Interviewer: The target is a TPM domain-containing protein from Bacteroidota, possibly just one domain of it: MAKDSLTEQERKAVIAAIEDAELATSGEIRVHLESHCKGDHLDRAAELFTMLKMHKTELRNGVLFYLALKDHKFAILGDKGINEKVPDHFWEDIRDHMQGLFREGKLAQGLSEGIRMAGEQLKAHFPYQKNDRNELSDDISFGQ

The starting design is a 63-residue minibinder: QESSLEQLRRWLRRWIERLKNGPPDSWGVFFIEFNWDDEESPEMRAAYEEGRAEARAIRRRAR

In silico complex, binder last:
Amino acid sequence: MAKDSLTEQERKAVIAAIEDAELATSGEIRVHLESHCKGDHLDRAAELFTMLKMHKTELRNGVLFYLALKDHKFAILGDKGINEKVPDHFWEDIRDHMQGLFREGKLAQGLSEGIRMAGEQLKAHFPYQKNDRNELSDDISFGQ
Amino acid sequence: QESSLEQLRRWLRRWIERLKNGPPDSWGVFFIEFNWDDEESPEMRAAYEEGRAEARAIRRRAR
Repeated sequence: MAKDSLTEQERKAVIAAIEDAELATSGEIRVHLESHCKGDHLDRAAELFTMLKMHKTELRNGVLFYLALKDHKFAILGDKGINEKVPDHFWEDIRDHMQGLFREGKLAQGLSEGIRMAGEQLKAHFPYQKNDRNELSDDISFGQ
Repeated sequence: QESSLEQLRRWLRRWIERLKNGPPDSWGVFFIEFNWDDEESPEMRAAYEEGRAEARAIRRRAR
């Protein structure tokens, strides 16, 4: 059901945004989409962060974008490594940008642009030291 | 019936307790929007800012 909220082309665009954002960084970006969040959505997003092993990067620089699509709720979780480096209000700026696009029904664009903003900070603060090798990382996960 | 602000404050208190009393691998505070159709109140934004400031203070002590 959550998978149906994006067309195949929209899902590919979000995956491409993740791949582009991760290209020159050791940081990792993941997206989790589900229809409804039962219970406390902050607890759900934190649980997913752990289940997706986002806390296991060496530099604690994982970023998770979480959406409960039919509830119209979303969250952005960045691990302590990236959170120490980003400018004041950075997460609020991403949130405000994505929220504006979501309110216009532009779900894939909002995700892609939020991912790009996070990727700029990851590239700036956690450049990949061996830049002649790429690891593909394109994960969107779907809940029910 | 708990308001969005009350839910946020309760979650932030639980998160701060986990940072204080849990293992050192605790995750960071992030920005949360309960419903993208609603405007965030100044009180909710202040709660997020206070939570991040407290988390930073806890991390400094752990070093």

Where do they meet?

Designer: At target strand residues H72 to G78 and the helices around them. The binder's strand and following loop run along this site, with binder W36 against target F74 and F102. Its first helix faces target L42 and D43, and its second faces acidic target residues such as E84 and E92. Every structure and outcome here is a computer prediction, with nothing measured.

Interviewer: What does the first round, Q7->D/P24->D/E39->L/R63->K, do to the binder?

Designer: Predicted binding is reduced, and the complex cannot be modelled with confidence. Binder P24 has a backbone hydrogen bond to target K80, and R63 a salt bridge to target E84, but no single substitution can be blamed.

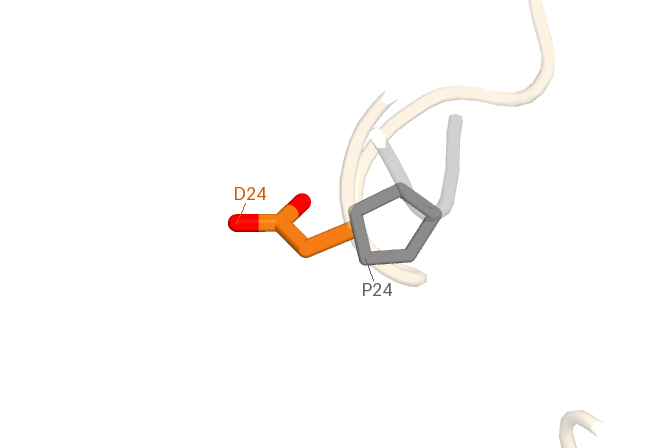
P24->D, laid onto the earlier pose, has no target residue close enough to draw; close-ups show old side chains in gray, new in orange and target residues in blue. In every panel, a dashed line is a polar contact in that particular model; the text goes by what most predictions agree on, which may be fewer bonds.

Interviewer: And E33->G/E40->I?

Designer: Predicted binding is improved, making this the best design so far. In the binder's loop, I40 trades a salt bridge with target R95 for packing against it, plausibly using arginine's nonpolar stem. Strand position 33 only grazes the target either way, while nearby binder N35 gains contacts with target D71 and H72. Either substitution could be responsible.

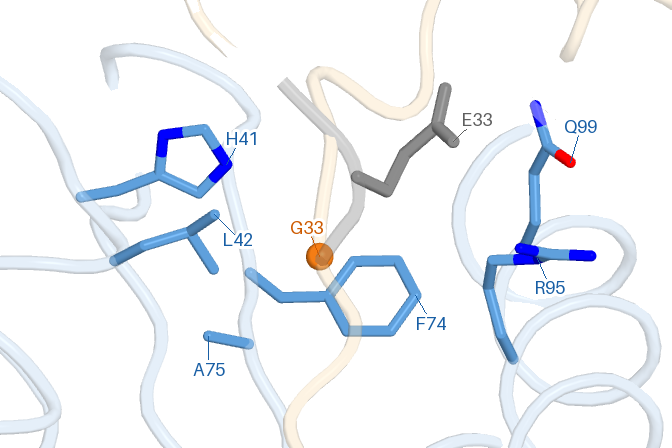
E33->G with target H41, L42, F74, A75, R95 and Q99.

Interviewer: What about V29->P/D37->S?

Designer: The pair reduces predicted binding and leaves the pose uncertain. Binder V29 hardly reaches target G78, whereas D37 hydrogen-bonds to target H72, a bond the shorter serine might miss.

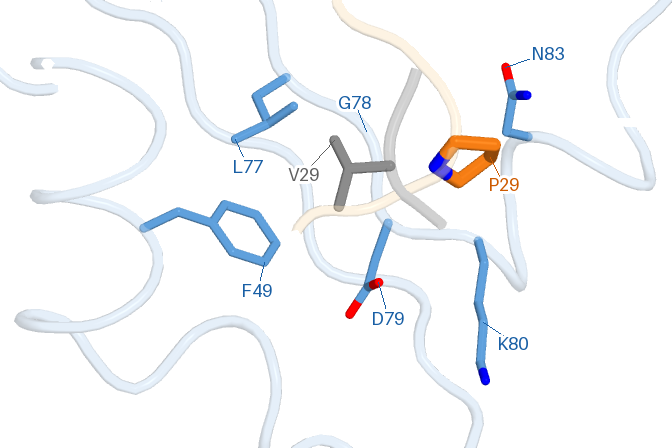
V29->P with target F49, L77, G78, D79, K80 and N83.

Interviewer: R52->Q, in the second helix?

Designer: Predicted binding is essentially unchanged, so R52 stays. Glutamine loses the salt bridge to target E92 and just brushes target N83, suggesting that this charge pair contributes little.

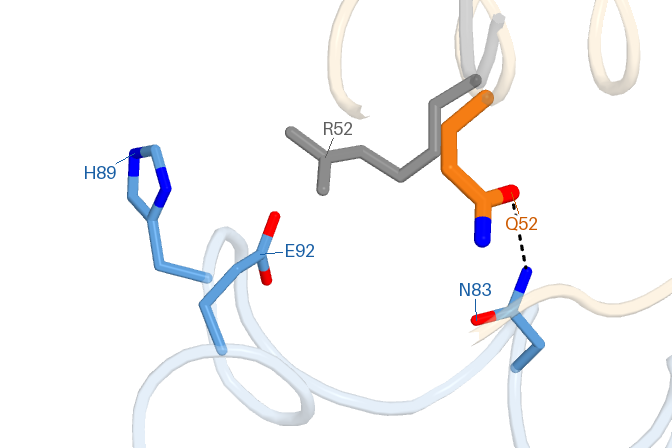
R52->Q with target N83, H89 and E92.

Interviewer: How does V29->P/F31->A/E39->P/E49->H fare?

Designer: It improves predicted binding, and all four are carried forward. Binder P29 now rests on target F49 and L77, and little A31 packs against L77, which phenylalanine scarcely touches. Compact side chains may fit this nonpolar patch better. Binder H49 moves from target H89 to a hydrogen bond with target E92, while P39 remains peripheral. Credit cannot be divided, but proline at 29 is evidently tolerated here.

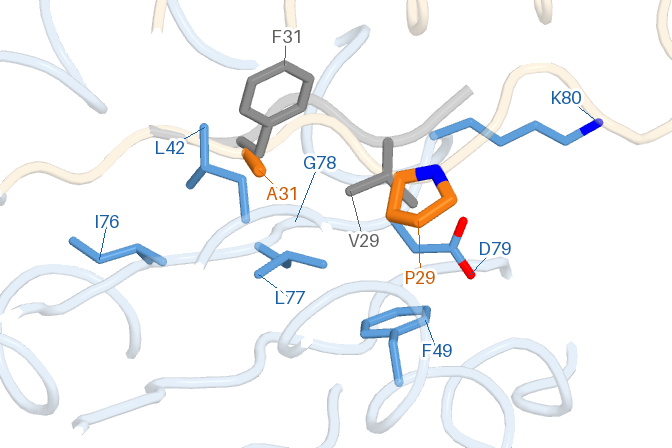
F31->A and V29->P with target L42, F49, I76, L77, G78, D79 and K80.

Interviewer: Then R10->T/I32->T/R45->M/R56->V?

Designer: Predicted binding is sharply reduced. The three binder arginines give up salt bridges to target D40, E92, D96 and D88. T32 keeps its backbone pairing with target I76 but stops packing on target E92 and R95. Lost charge pairing and a smaller, more polar strand residue could both matter.

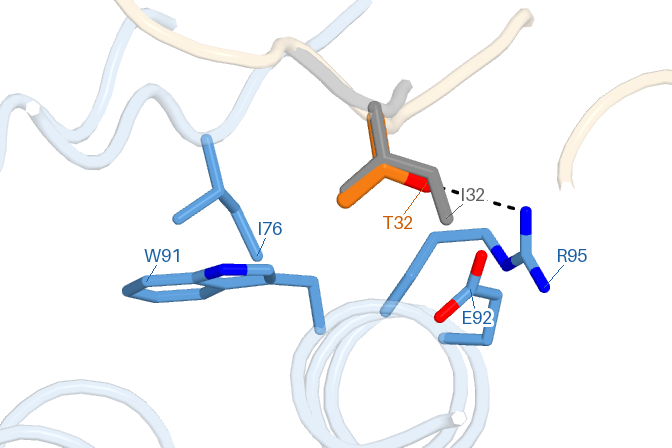
I32->T with target I76, W91, E92 and R95.

Interviewer: What follows from Q7->R/F30->R/I32->V/D38->E?

Designer: Greatly reduced predicted binding. Binder positions 30 and 32 lose their backbone bonds to target G78 and I76 and their packing on target W91, so the strand seems to slip. Binder R7 also puts positive charge near target K73, while E38 preserves the backbone bond to target Q99.

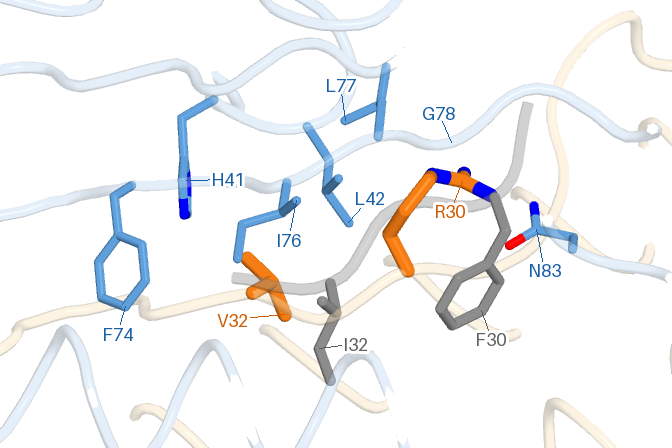
I32->V and F30->R with target H41, L42, F74, I76, L77, G78 and N83.

Interviewer: And F34->W, in the strand?

Designer: Predicted binding stays about the same, and it is not kept. Tryptophan retains the backbone pairing with target F74 and packing on target R95. It adds packing on F74 and a backbone bond to target H41, without apparent benefit.

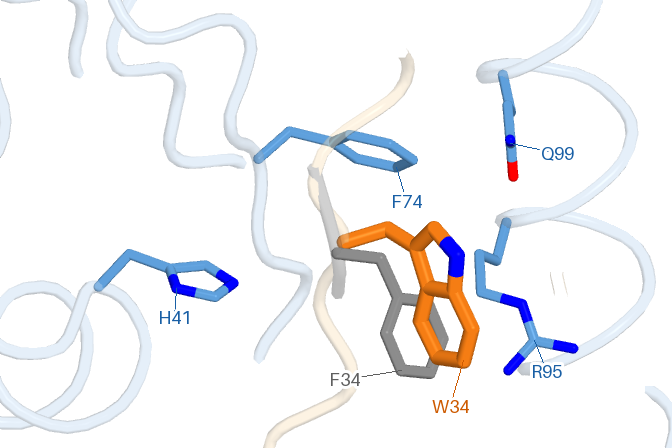
F34->W with target H41, F74, R95 and Q99.

Interviewer: What about F30->L/N35->H/I40->F/Y48->K?

Designer: Predicted binding is much reduced, with no reliable pose. All four original residues pack against the target: F30 on W91, N35 on H72, I40 on R95 and Q99, and Y48 on D88 and E92. Reshaping them together may disturb too much of the fit.

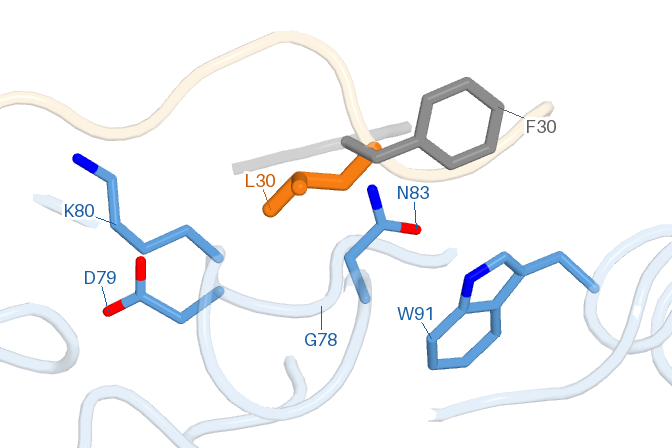
F30->L with target G78, D79, K80, N83 and W91.

Interviewer: P39->S, in the loop?

Designer: That strongly reduces predicted binding. Both residues merely skim target R103, but binder W36 loses a backbone bond to target Q99 and packing on target L107. In this design, proline's rigidity may help hold W36 in place.

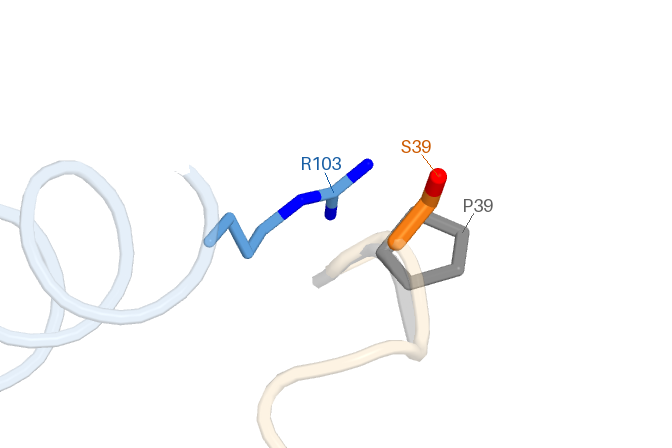
P39->S with target R103.

Interviewer: How about F34->L?

Designer: Predicted binding is improved, and this becomes the best design so far. Leucine keeps the old contacts and adds packing on target F74 and a backbone bond to target H41, while binder Q7 settles against target D40. Tryptophan gains the same contacts at 34, so those alone do not explain it. Perhaps the smaller side chain fits more easily.

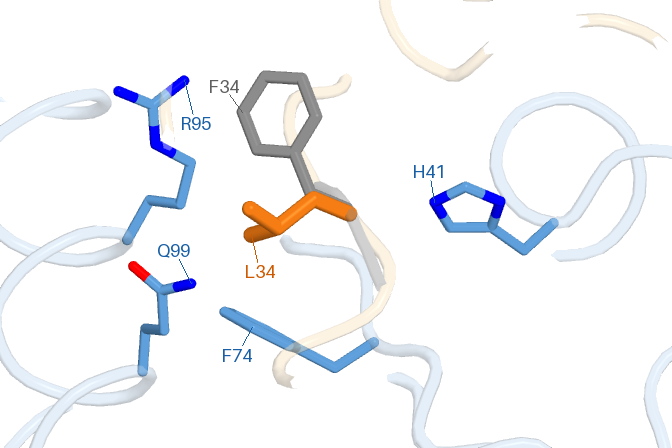
F34->L with target H41, F74, R95 and Q99.

Interviewer: And P24->D/A31->F/I32->Y/W36->V?

Designer: Predicted binding is heavily reduced, and no trustworthy pose emerges. Binder W36 lies among target H72, K73, F74, F102, R103 and L107, a space valine could hardly fill. Rings at 31 and 32 might also crowd target L77 and I76. P24 has no lasting contact to lose.

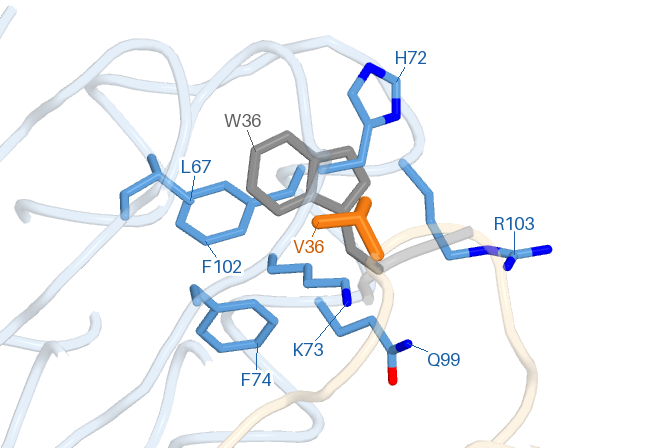
W36->V with target L67, H72, K73, F74, Q99, F102 and R103.

Interviewer: What does G28->P do?

Designer: It greatly improves predicted binding and is carried forward. Glycine has no stable contact, and proline only grazes target R60. However, binder D25 and W27 gain backbone bonds to R60, and W27 packs on target K80. Proline probably stiffens the loop in a shape that presents these neighbours.

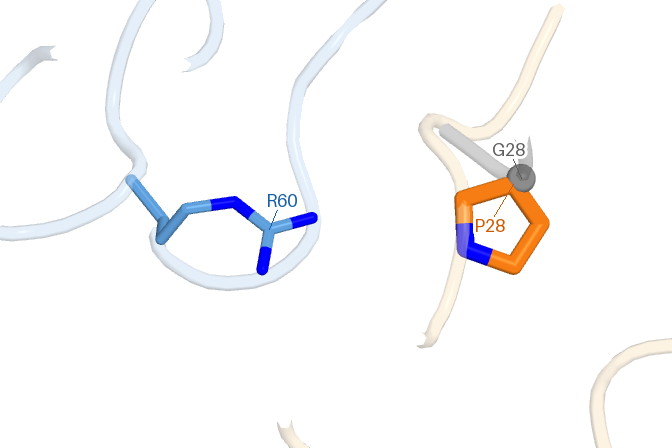
G28->P with target R60.

Interviewer: Next, P29->N/M44->I/R45->Q/R59->K?

Designer: Predicted binding is substantially reduced. Polar N29 leaves target F49 and L77 for target K80 and N83. Binder Q45 loses the salt bridges to target E92 and D96, K59 loses touch with target E84, and position 44 has little contact either way. New salt bridges from binder D25 to target R60 and K80 apparently cannot compensate.

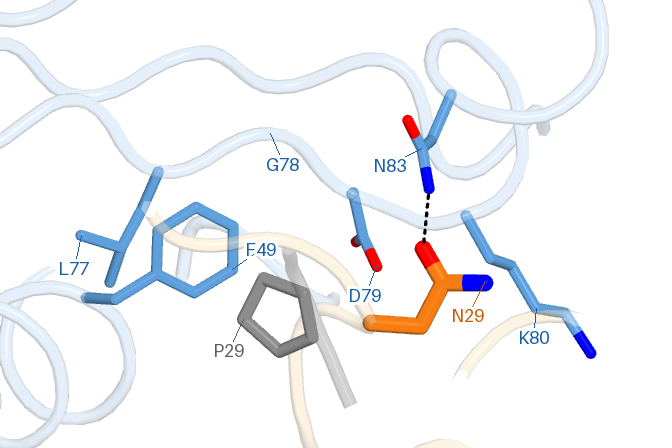
P29->N with target F49, L77, G78, D79, K80 and N83.

Interviewer: And F30->R by itself?

Designer: Alone, it markedly reduces predicted binding. Arginine keeps the backbone bond to target G78 and packing on target N83 and W91, and even adds a salt bridge to target E92. Binder Q7 loses its hold on target D40. The local contacts don't explain the drop, though an aromatic ring may suit W91 better than a charge does.

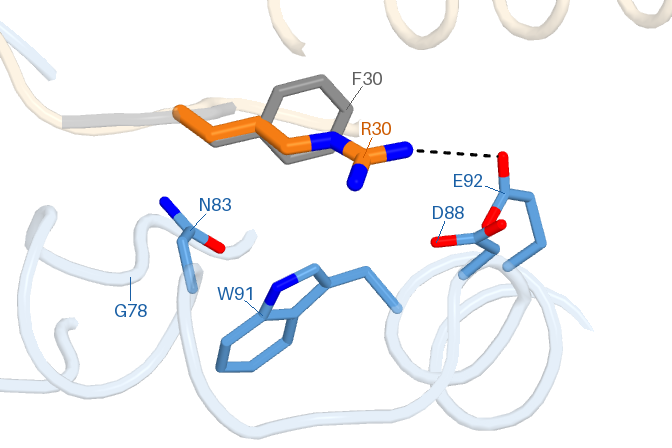
F30->R with target G78, N83, D88, W91 and E92.

Interviewer: What about P29->K/I32->R?

Designer: Predicted binding is far reduced, and the binder's placement is doubtful. Both substitutions bring charge to largely nonpolar surfaces, target F49 and L77 for position 29 and target I76 and W91 for 32, which is probably costly.

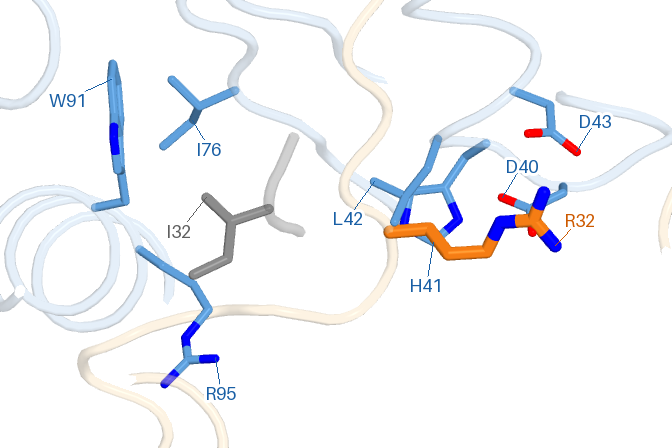
I32->R, laid onto the earlier pose, with target D40, H41, L42, D43, I76, W91 and R95.

Interviewer: How does Q7->Y/Y48->L fare?

Designer: It reduces predicted binding considerably. Binder Y7 keeps glutamine's hydrogen bonds to target D40 and H41 and adds contacts with H41 and L42. L48, lacking the ring and hydroxyl, loses packing on target D88 and W91 and the bond to D88's backbone. That makes 48 the likelier cause, though it is not isolated.

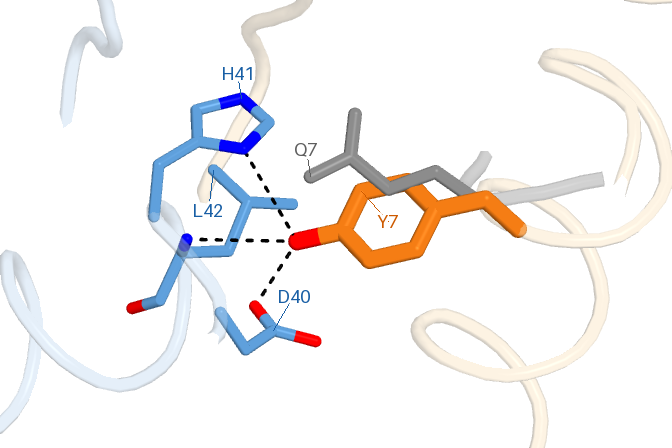
Q7->Y with target D40, H41 and L42.

Interviewer: And W11->Y, in the first helix?

Designer: Predicted binding is about unchanged, so W11 stays. Either ring packs on target L42.

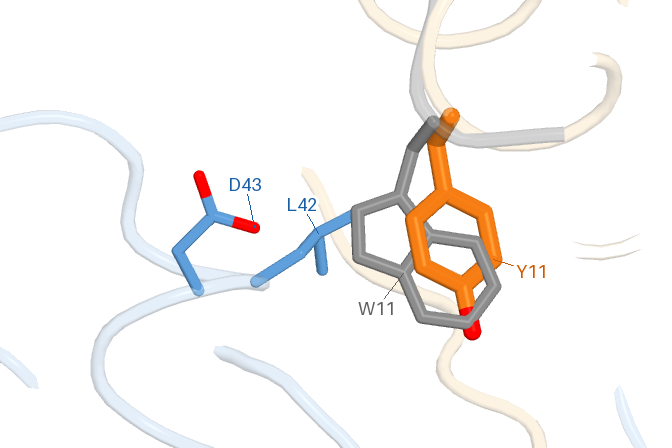
W11->Y with target L42 and D43.

Interviewer: Which design comes out best overall?

Designer: The one carrying G28->P/V29->P/F31->A/E33->G/F34->L/E39->P/E40->I/E49->H. Its predicted binding is greatly improved over the start, and its interface is confidently modelled: QESSLEQLRRWLRRWIERLKNGPPDSWPPFAIGLNWDDPISPEMRAAYHEGRAEARAIRRRAR

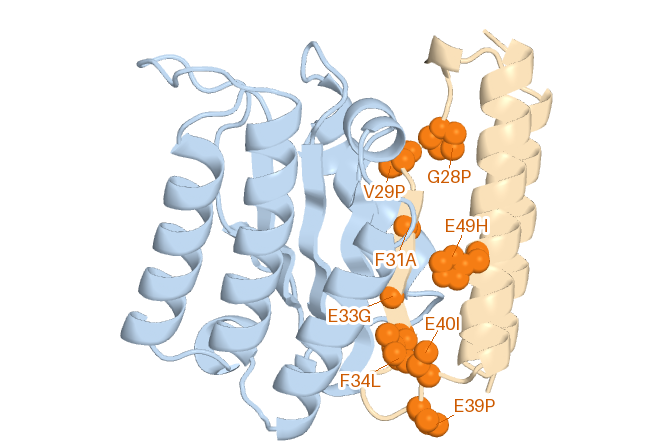
The whole final complex, with the target pale blue, the binder pale orange and side chains that differ from the start as orange spheres.

Interviewer: So what does this target want from a binder?

Designer: The predictions favor backbone pairing of binder residues 30, 32, 34 and 36 with target G78, I76, F74 and H72. The side chains there should be nonpolar: aromatic F30 and branched I32 against target W91, leucine at 34, and a large W36 reaching target F102 and L107. Compact P29 and A31 suit target L77. Single substitutions support F30, L34 and the prolines at 28 and 39, which seem to shape the flanking loops. The other preferences are inferred from contacts and grouped changes.

Around that core, the predictions favor keeping Y48 against target D88 and W91, and arginines such as R10, R45 and R56 opposite target acids, although R52 and W11 allow some variation. They disfavor charge at 29, 30 or 32, shrinking W36, and more flexible residues at 28 or 39. An extra contact, even a salt bridge, does not by itself improve predicted binding.